Nanobody substitutions against an ANR family transcriptional regulator

A tryptophan, set beside an arginine in a helix, is the landmark of this site on an ANR family transcriptional regulator from Enterobacterales. All structures and binding effects here come from computation, not experiment.

Target sequence: MNMLNRYSRNGQILRYQRAASLAIRFEINEQWIEANETWNYAARIAPQSRWQMFSRERAQKCKHRYKR

Starting nanobody, numbered sequentially along its chain: EVQLVESGGGLVQPGGSLRLSCAASGRTDDIIFMAWFRQAPGQEREFVAGIFWSDGSTLYADSVRGRFTNSRDNSKNTLYLQMNSLRAEDTAVYYCAAFSLSSGSGSDDFDLFAYWGQGTLVTVSS

Predicted complex (target, then binder):
Amino acid sequence: MNMLNRYSRNGQILRYQRAASLAIRFEINEQWIEANETWNYAARIAPQSRWQMFSRERAQKCKHRYKR
Amino acid sequence: EVQLVESGGGLVQPGGSLRLSCAASGRTDDIIFMAWFRQAPGQEREFVAGIFWSDGSTLYADSVRGRFTNSRDNSKNTLYLQMNSLRAEDTAVYYCAAFSLSSGSGSDDFDLFAYWGQGTLVTVSS
Repeated sequence: MNMLNRYSRNGQILRYQRAASLAIRFEINEQWIEANETWNYAARIAPQSRWQMFSRERAQKCKHRYKR
Repeated sequence: EVQLVESGGGLVQPGGSLRLSCAASGRTDDIIFMAWFRQAPGQEREFVAGIFWSDGSTLYADSVRGRFTNSRDNSKNTLYLQMNSLRAEDTAVYYCAAFSLSSGSGSDDFDLFAYWGQGTLVTVSS
């Protein structure tokens, strides 16, 4: 029995989408610490390398915003 | 690539209404968030309203909450902004923007949104 059955490709995409959307909400509200943390989480769960790289780039951009 | 085309701008009196449209075409399958921004002369571009494509949830800037409504038509990949109770300070060029999961930002300007329309002018004047 594959205990990861509910982590199918569609489930991975949906989890990423939720993380990315939450991070976007934090960015729009200028909650840069929360946005950075959420983008880092999105990067850890991203189902594709391109999405992981995008999320890391977003996280870094958010991190630079709260040091200003 | 994603192309965004805005329409619906125009001249309107204070208290009036307009409905803006943004038609998305191209590789739209991975768009997860679309938004309206606006820029008045001499001002920075500011967020107005956005909608998450996956669950339809909406975000509004405080200055437009209760007056503007974001909505979508998934069958036409079209984002709408219904603007009611318009005020002179709503005068701006309104831009549509899209966030796509399958495309990087693609831009050196570090904006979250890789895709922008050319804008549509809204003028609120008596």

The first mutant carries p.Phe99Tyr and p.Leu101Asp in CDR3. The starting design has no reliable pose, so neither original residue has known contacts. Predicted binding is essentially unchanged, and the start is retained. The mutant also lacks a reliable pose, leaving no contacts to interpret.

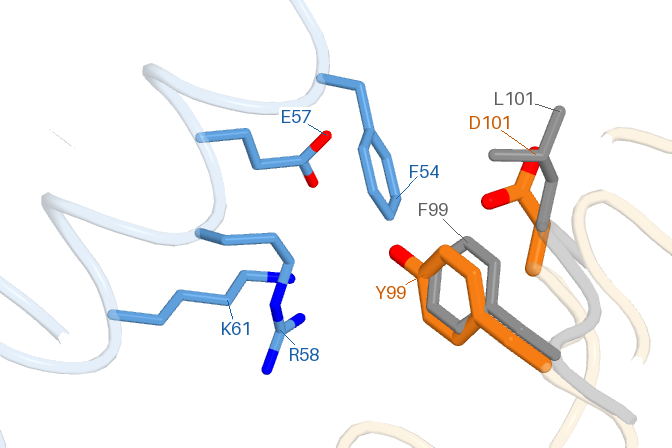
Substitutions p.Phe99Tyr and p.Leu101Asp near target Phe54, Glu57, Arg58 and Lys61, with the old binder overlaid on the new pose, old side chains gray, new ones orange and target residues blue. Here and below, any dashes link polar atoms that lie close in one sampled model; the text goes by what most predictions agree on, which may be fewer bonds.

Again from the unplaced start, p.Leu59Gln alters CDR2 and p.Ser103Phe alters CDR3. The modelled interaction gets much stronger, making this the best design so far. Gln59 lies against target Arg25, while Phe103 nestles among target Tyr16, Arg50, Trp51 and Phe54. A ring in this aromatic cluster plausibly anchors the loop, though either substitution may contribute.

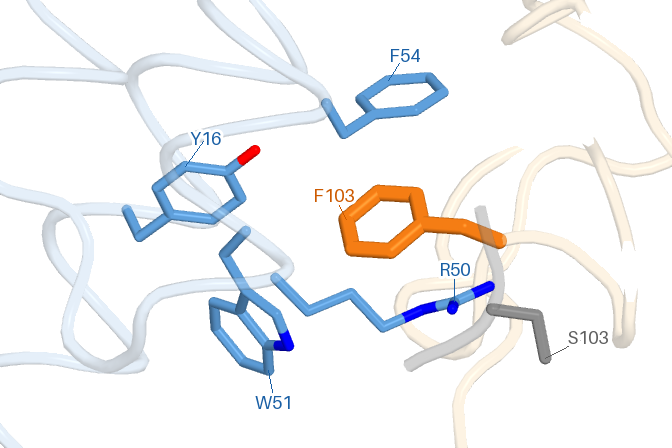
Substitution p.Ser103Phe with target Tyr16, Arg50, Trp51 and Phe54.

Next, p.Gln59Leu and p.Phe103Gly replace those same residues, which touch target Arg25 and the aromatic cluster, respectively. The pair is predicted to impair binding and is dropped. Leu59 reaches target Arg25 and Ile28, but Gly103 makes no lasting contact and the pose shifts. New salt bridges from binder Asp111 to target Arg58 and Lys61 apparently cannot offset the lost CDR3 packing.

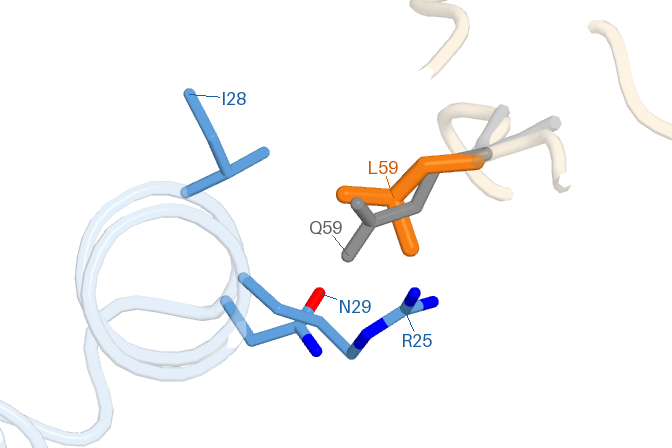
Substitution p.Gln59Leu with target Arg25, Ile28 and Asn29.

In CDR2, p.Phe52Asp replaces a ring resting on target Ser21, Ile24 and Arg25, and p.Ser54Asn replaces a serine with no steady partner. Predicted binding improves, and both are carried forward. Asp52 hydrogen-bonds to target Ser21 and Asn54 to target Gln17, suggesting that this polar stretch suits polar partners. Binder Phe99 and Leu112 also gain packing on target Ala20 and Ile24, respectively.

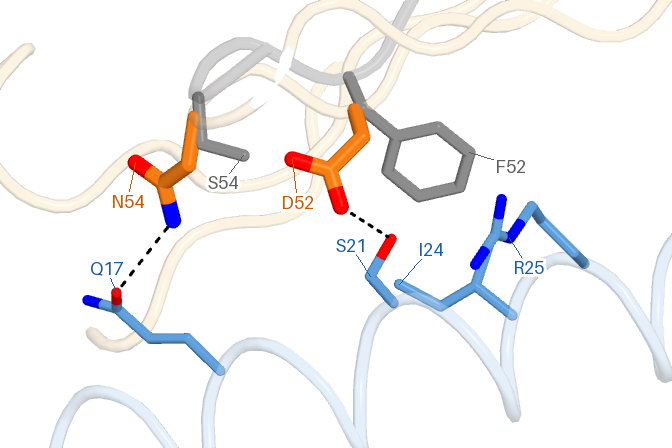
Substitutions p.Phe52Asp and p.Ser54Asn with target Gln17, Ser21, Ile24 and Arg25.

The following mutant combines p.Phe33Ile in CDR1 with p.Ser57Asp in CDR2. Phe33 covers target Ile24, Arg25 and Ile28, and Ser57 hydrogen-bonds to that arginine. The modelled interaction gets much weaker, so neither stays. Asp57 forms a salt bridge with target Arg25, but Ile33 touches only target Ser21 and Ile24. Lost hydrophobic coverage may outweigh the charge pairing.

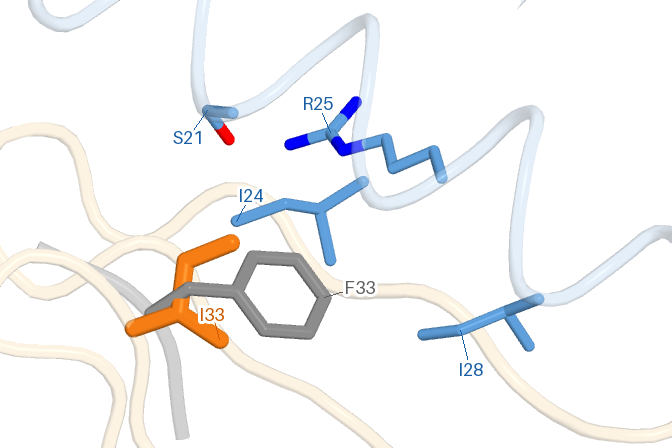
Substitution p.Phe33Ile with target Ser21, Ile24, Arg25 and Ile28.

Two CDR3 rings change with p.Phe103Trp and p.Phe110Lys. Phe103 contacts target Arg50, Trp51 and Phe54; Phe110 contacts target Met53, Phe54 and Glu57, its backbone bonding to target Arg58. Binding is predicted to weaken, and the mutant is discarded. Trp103 misses target Arg50, while Lys110 makes only backbone hydrogen bonds, to target Arg58 and Lys61. Reduced packing is a likely cost.

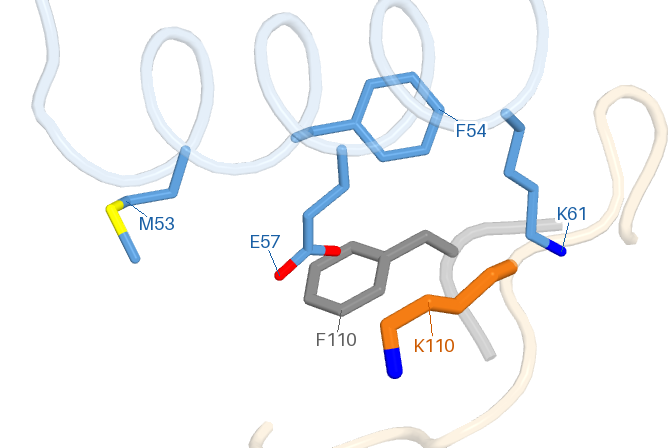
Substitution p.Phe110Lys with target Met53, Phe54, Glu57 and Lys61.

With p.Ile32Gln in CDR1 and p.Gly106Asn in CDR3, the outgoing residues lean on target Gln17 and graze target Arg50, respectively. The modelled interaction holds level, and the best design so far stands. Gln32 hydrogen-bonds to target Gln17 as binder Asn54 loses its bond there, perhaps an even trade. Asn106 finds no steady partner.

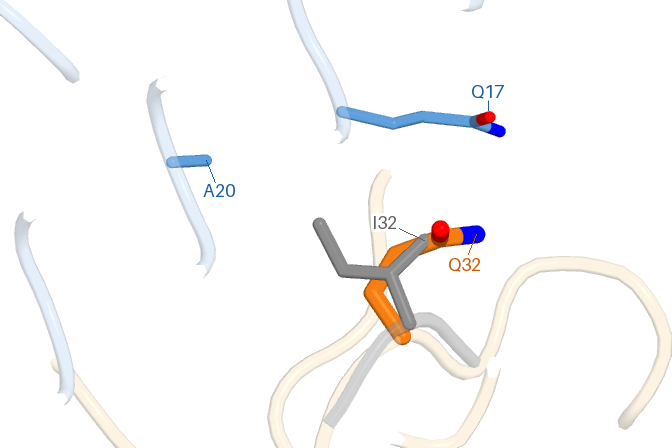
Substitution p.Ile32Gln with target Gln17 and Ala20.

In CDR3, p.Phe110Gly removes the ring on target Met53, Phe54 and Glu57, while p.Leu112Met replaces a leucine against target Ile24, Glu27 and Trp39. This is predicted to impair binding severely and is rejected. Gly110 keeps only the backbone bond to target Arg58, and Met112 trades target Trp39 for Ile28. Both losses of nonpolar contact could matter.

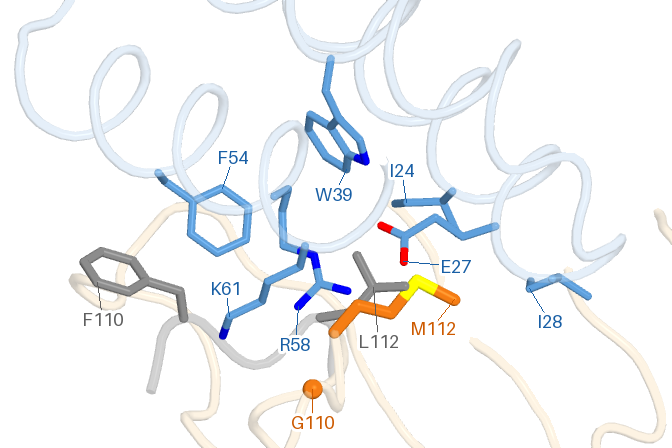
Substitutions p.Leu112Met and p.Phe110Gly with target Ile24, Glu27, Ile28, Trp39, Phe54, Arg58 and Lys61.

Another mutant pairs p.Phe33Ile with p.Phe110Trp, changing the rings over target Ile24, Arg25 and Ile28 and over target Met53, Phe54 and Glu57. The modelled interaction gets weaker, and both phenylalanines stay. Trp110 preserves the old contacts and adds target Arg50, whereas Ile33 again lets go of target Arg25 and Ile28. That makes Ile33 the likelier cause, although it is never tested alone.

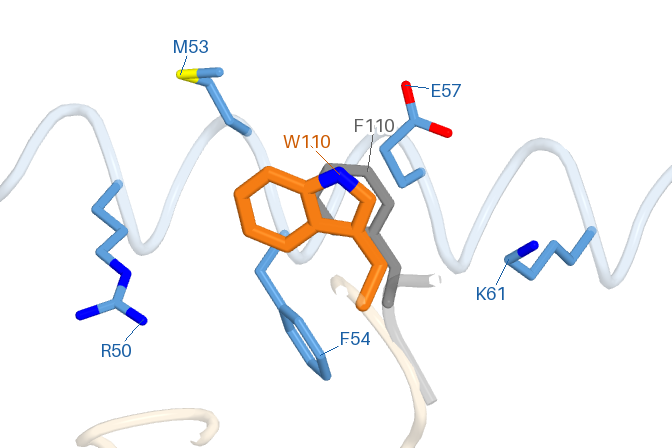
Substitution p.Phe110Trp with target Arg50, Met53, Phe54, Glu57 and Lys61.

The CDR3 neighbours change in p.Leu101Val and p.Ser102Tyr. Leu101 touches target Tyr16, Gln17 and Trp51, and the Ser102 backbone bonds to target Arg50. Predicted binding declines, so the pair is set aside. Val101 no longer reaches target Gln17, and Tyr102 loses the bond without finding a partner. The branched valine and bulky tyrosine may fit this loop poorly.

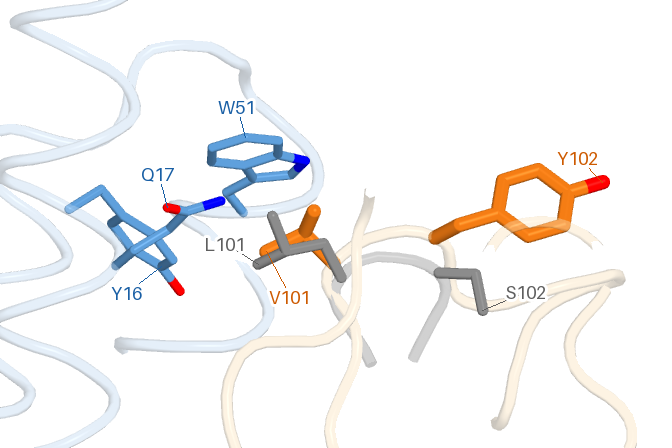
Substitutions p.Leu101Val and p.Ser102Tyr with target Tyr16, Gln17 and Trp51.

Further along CDR3, p.Phe110Tyr adds a hydroxyl to the ring on target Met53, Phe54 and Glu57, and p.Asp111Asn neutralizes a residue skimming target Phe54 and Arg58. Little changes in predicted binding, and neither is adopted. Yet Tyr110 has no steady contact, and Asn111 only brushes target Arg58. The contacts do not explain this tolerance.

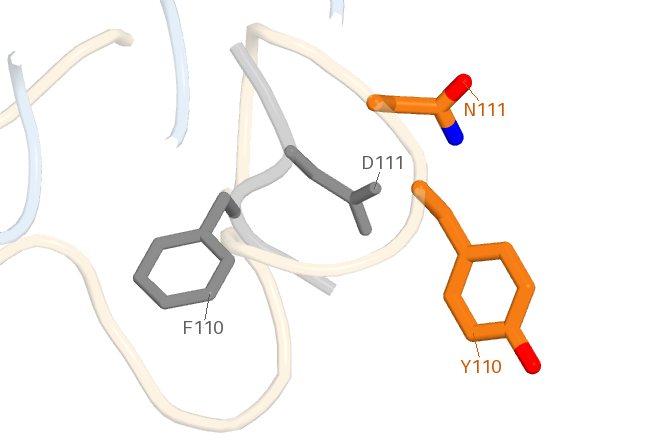
Substitutions p.Phe110Tyr and p.Asp111Asn, with the old binder overlaid on the new pose and no target residue close enough to draw.

Then p.Ser57Asn replaces the serine bonded to target Arg25, and p.Phe103Trp enlarges the ring against target Arg50, Trp51 and Phe54. The modelled interaction weakens, and the mutant goes no further. Asn57 touches the arginine without a hydrogen bond. Trp103 keeps the ring contacts, but binder Phe99 loses target Ala20 and Trp39, and binder Ser102 loses its bond to target Arg50. The larger ring may displace the loop.

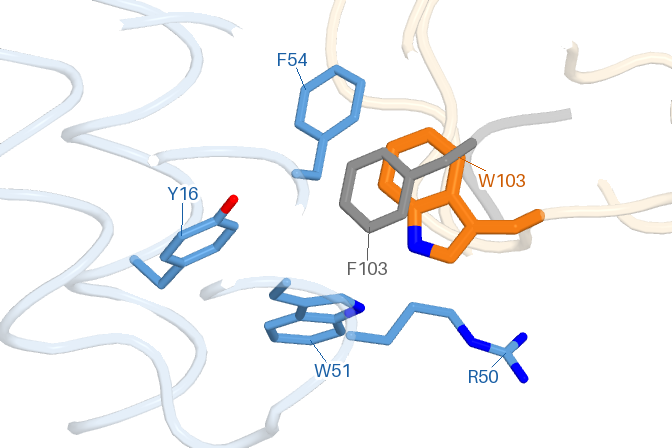
Substitution p.Phe103Trp with target Tyr16, Arg50, Trp51 and Phe54.

The substitutions p.Ile32Val and p.Asp109Arg shorten a CDR1 side chain on target Gln17 and reverse a CDR3 charge that grazes target Lys61. They are predicted to improve binding, giving a new best design so far. Val32 still touches target Gln17, and Arg109 merely brushes target Phe54, so the benefit may be indirect. Binder Gln59 gains a bond to the target Arg25 backbone and packing on target Ile28. The backbone bond to target Arg50 passes from binder Ser102 to Gly104.

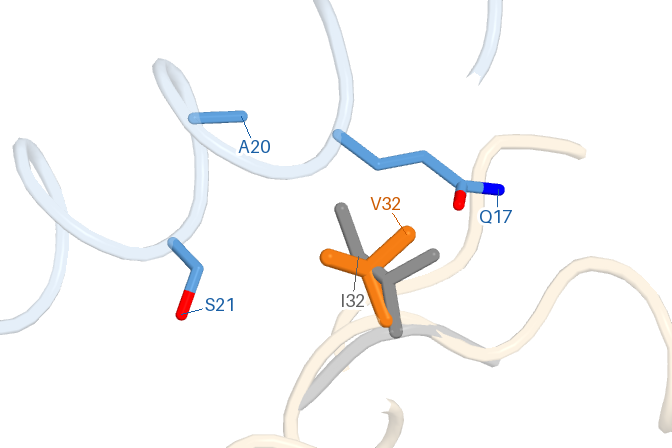
Substitution p.Ile32Val with target Gln17, Ala20 and Ser21.

In p.Thr58Phe (CDR2) and p.Phe113Tyr (CDR3), the original residues make only glancing contact with target Arg25 and Ile24, respectively. The modelled interaction gets weaker, and both are dropped. Phe58 finds no partner and Tyr113 remains marginal. Binder Asp52 gains a salt bridge to target Arg25, but binder Phe33 slips off that arginine and Gln59 loses its bonds to target Arg25 and Asn29. The new bulk may unsettle CDR2.

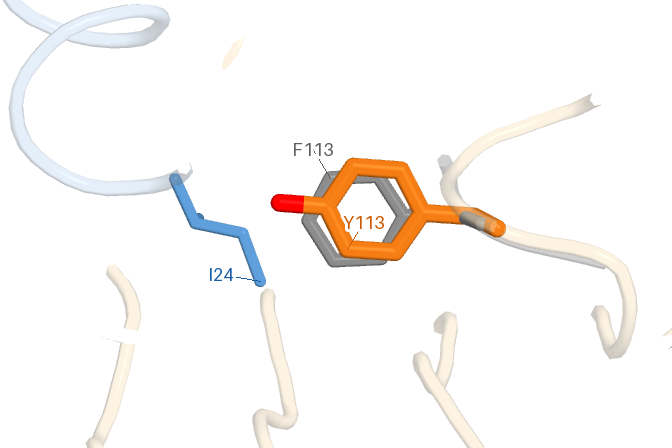
Substitution p.Phe113Tyr with target Ile24.

With p.Phe110His and p.Leu112Lys, polar residues replace the ring on target Met53, Phe54 and Glu57 and the leucine on target Ile24, Glu27 and Trp39. Predicted binding falls sharply, and the mutant is rejected. Neither new residue holds a contact, and binder Asn54, Ser57 and Gln59 lose hydrogen bonds. A charge is probably hard to accommodate in the leucine's largely nonpolar niche.

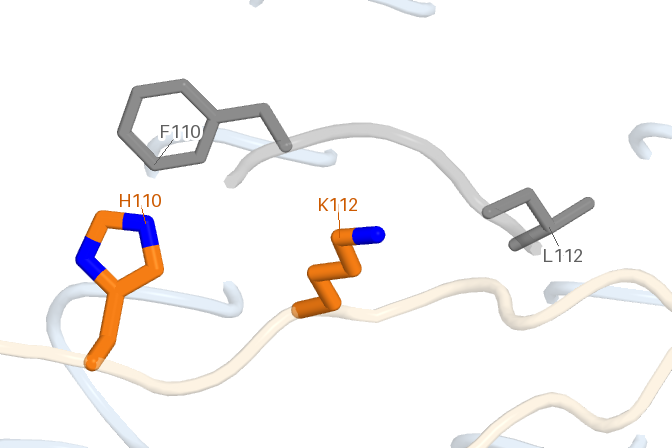
Substitutions p.Phe110His and p.Leu112Lys, with the old binder overlaid on the new pose and no target residue close enough to draw.

The same p.Phe110His, at the ring on target Met53, Phe54 and Glu57, now joins p.Leu101Ile, at the leucine touching target Tyr16, Gln17 and Trp51. The pair is predicted to impair binding and is not kept. His110 hydrogen-bonds to target Glu57 but leaves target Met53 and Phe54. Ile101 gains a backbone bond to target Trp51 but, like valine, misses target Gln17. The added bonds seem not to repay the lost packing.

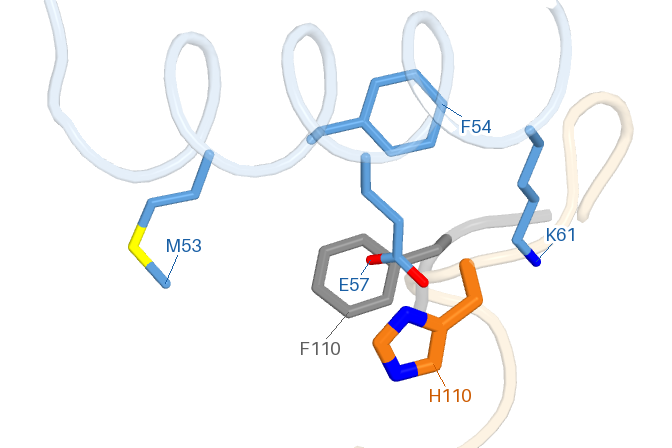
Substitution p.Phe110His with target Met53, Phe54, Glu57 and Lys61.

The best design overall carries p.Ile32Val, p.Phe52Asp, p.Ser54Asn, p.Leu59Gln, p.Ser103Phe and p.Asp109Arg. It has a confidently modelled interface and is predicted to bind far better than the start.

Final sequence: EVQLVESGGGLVQPGGSLRLSCAASGRTDDIVFMAWFRQAPGQEREFVAGIDWNDGSTQYADSVRGRFTNSRDNSKNTLYLQMNSLRAEDTAVYYCAAFSLSFGSGSDRFDLFAYWGQGTLVTVSS

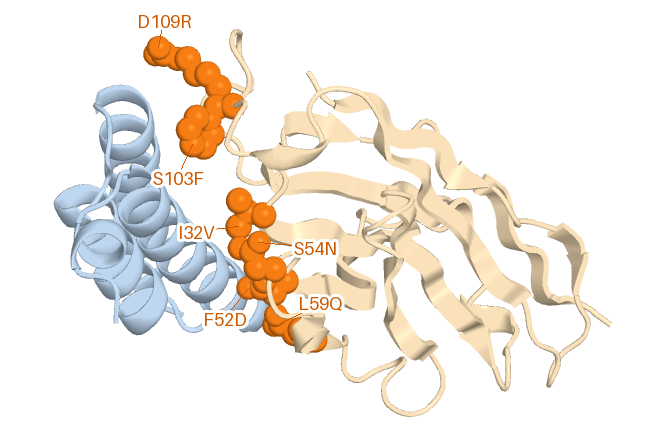
The final complex, with the target pale blue, the binder pale orange and side chains that differ from the start as orange spheres.

For this target, the predictions favor a hydrophobic CDR3: Phe103 against target Arg50, Trp51 and Phe54, Leu101 beside target Tyr16 and Trp51, Phe99 on target Ala20, Ile24 and Phe54, and Leu112 by target Ile24 and Trp39. Binder Phe110 covers target Met53 and Phe54, though tyrosine is tolerated alongside p.Asp111Asn. Binder Phe33 and framework Phe47 cover target Ile28. In CDR2 they favor compact polar side chains, with Asp52, Asn54, Ser57 and Gln59 bonding to target Ser21, Gln17, Arg25 and Asn29, respectively.

Because the substitutions come in pairs, individual effects remain inferences. The predictions argue against isoleucine at binder position 33, glycine or tryptophan at 103, branching next to the backbone at 101, glycine, lysine or histidine at 110, lysine at 112, and new rings at 58 or 102. An extra salt bridge or hydrogen bond does not appear to make up for lost packing in CDR1 or CDR3.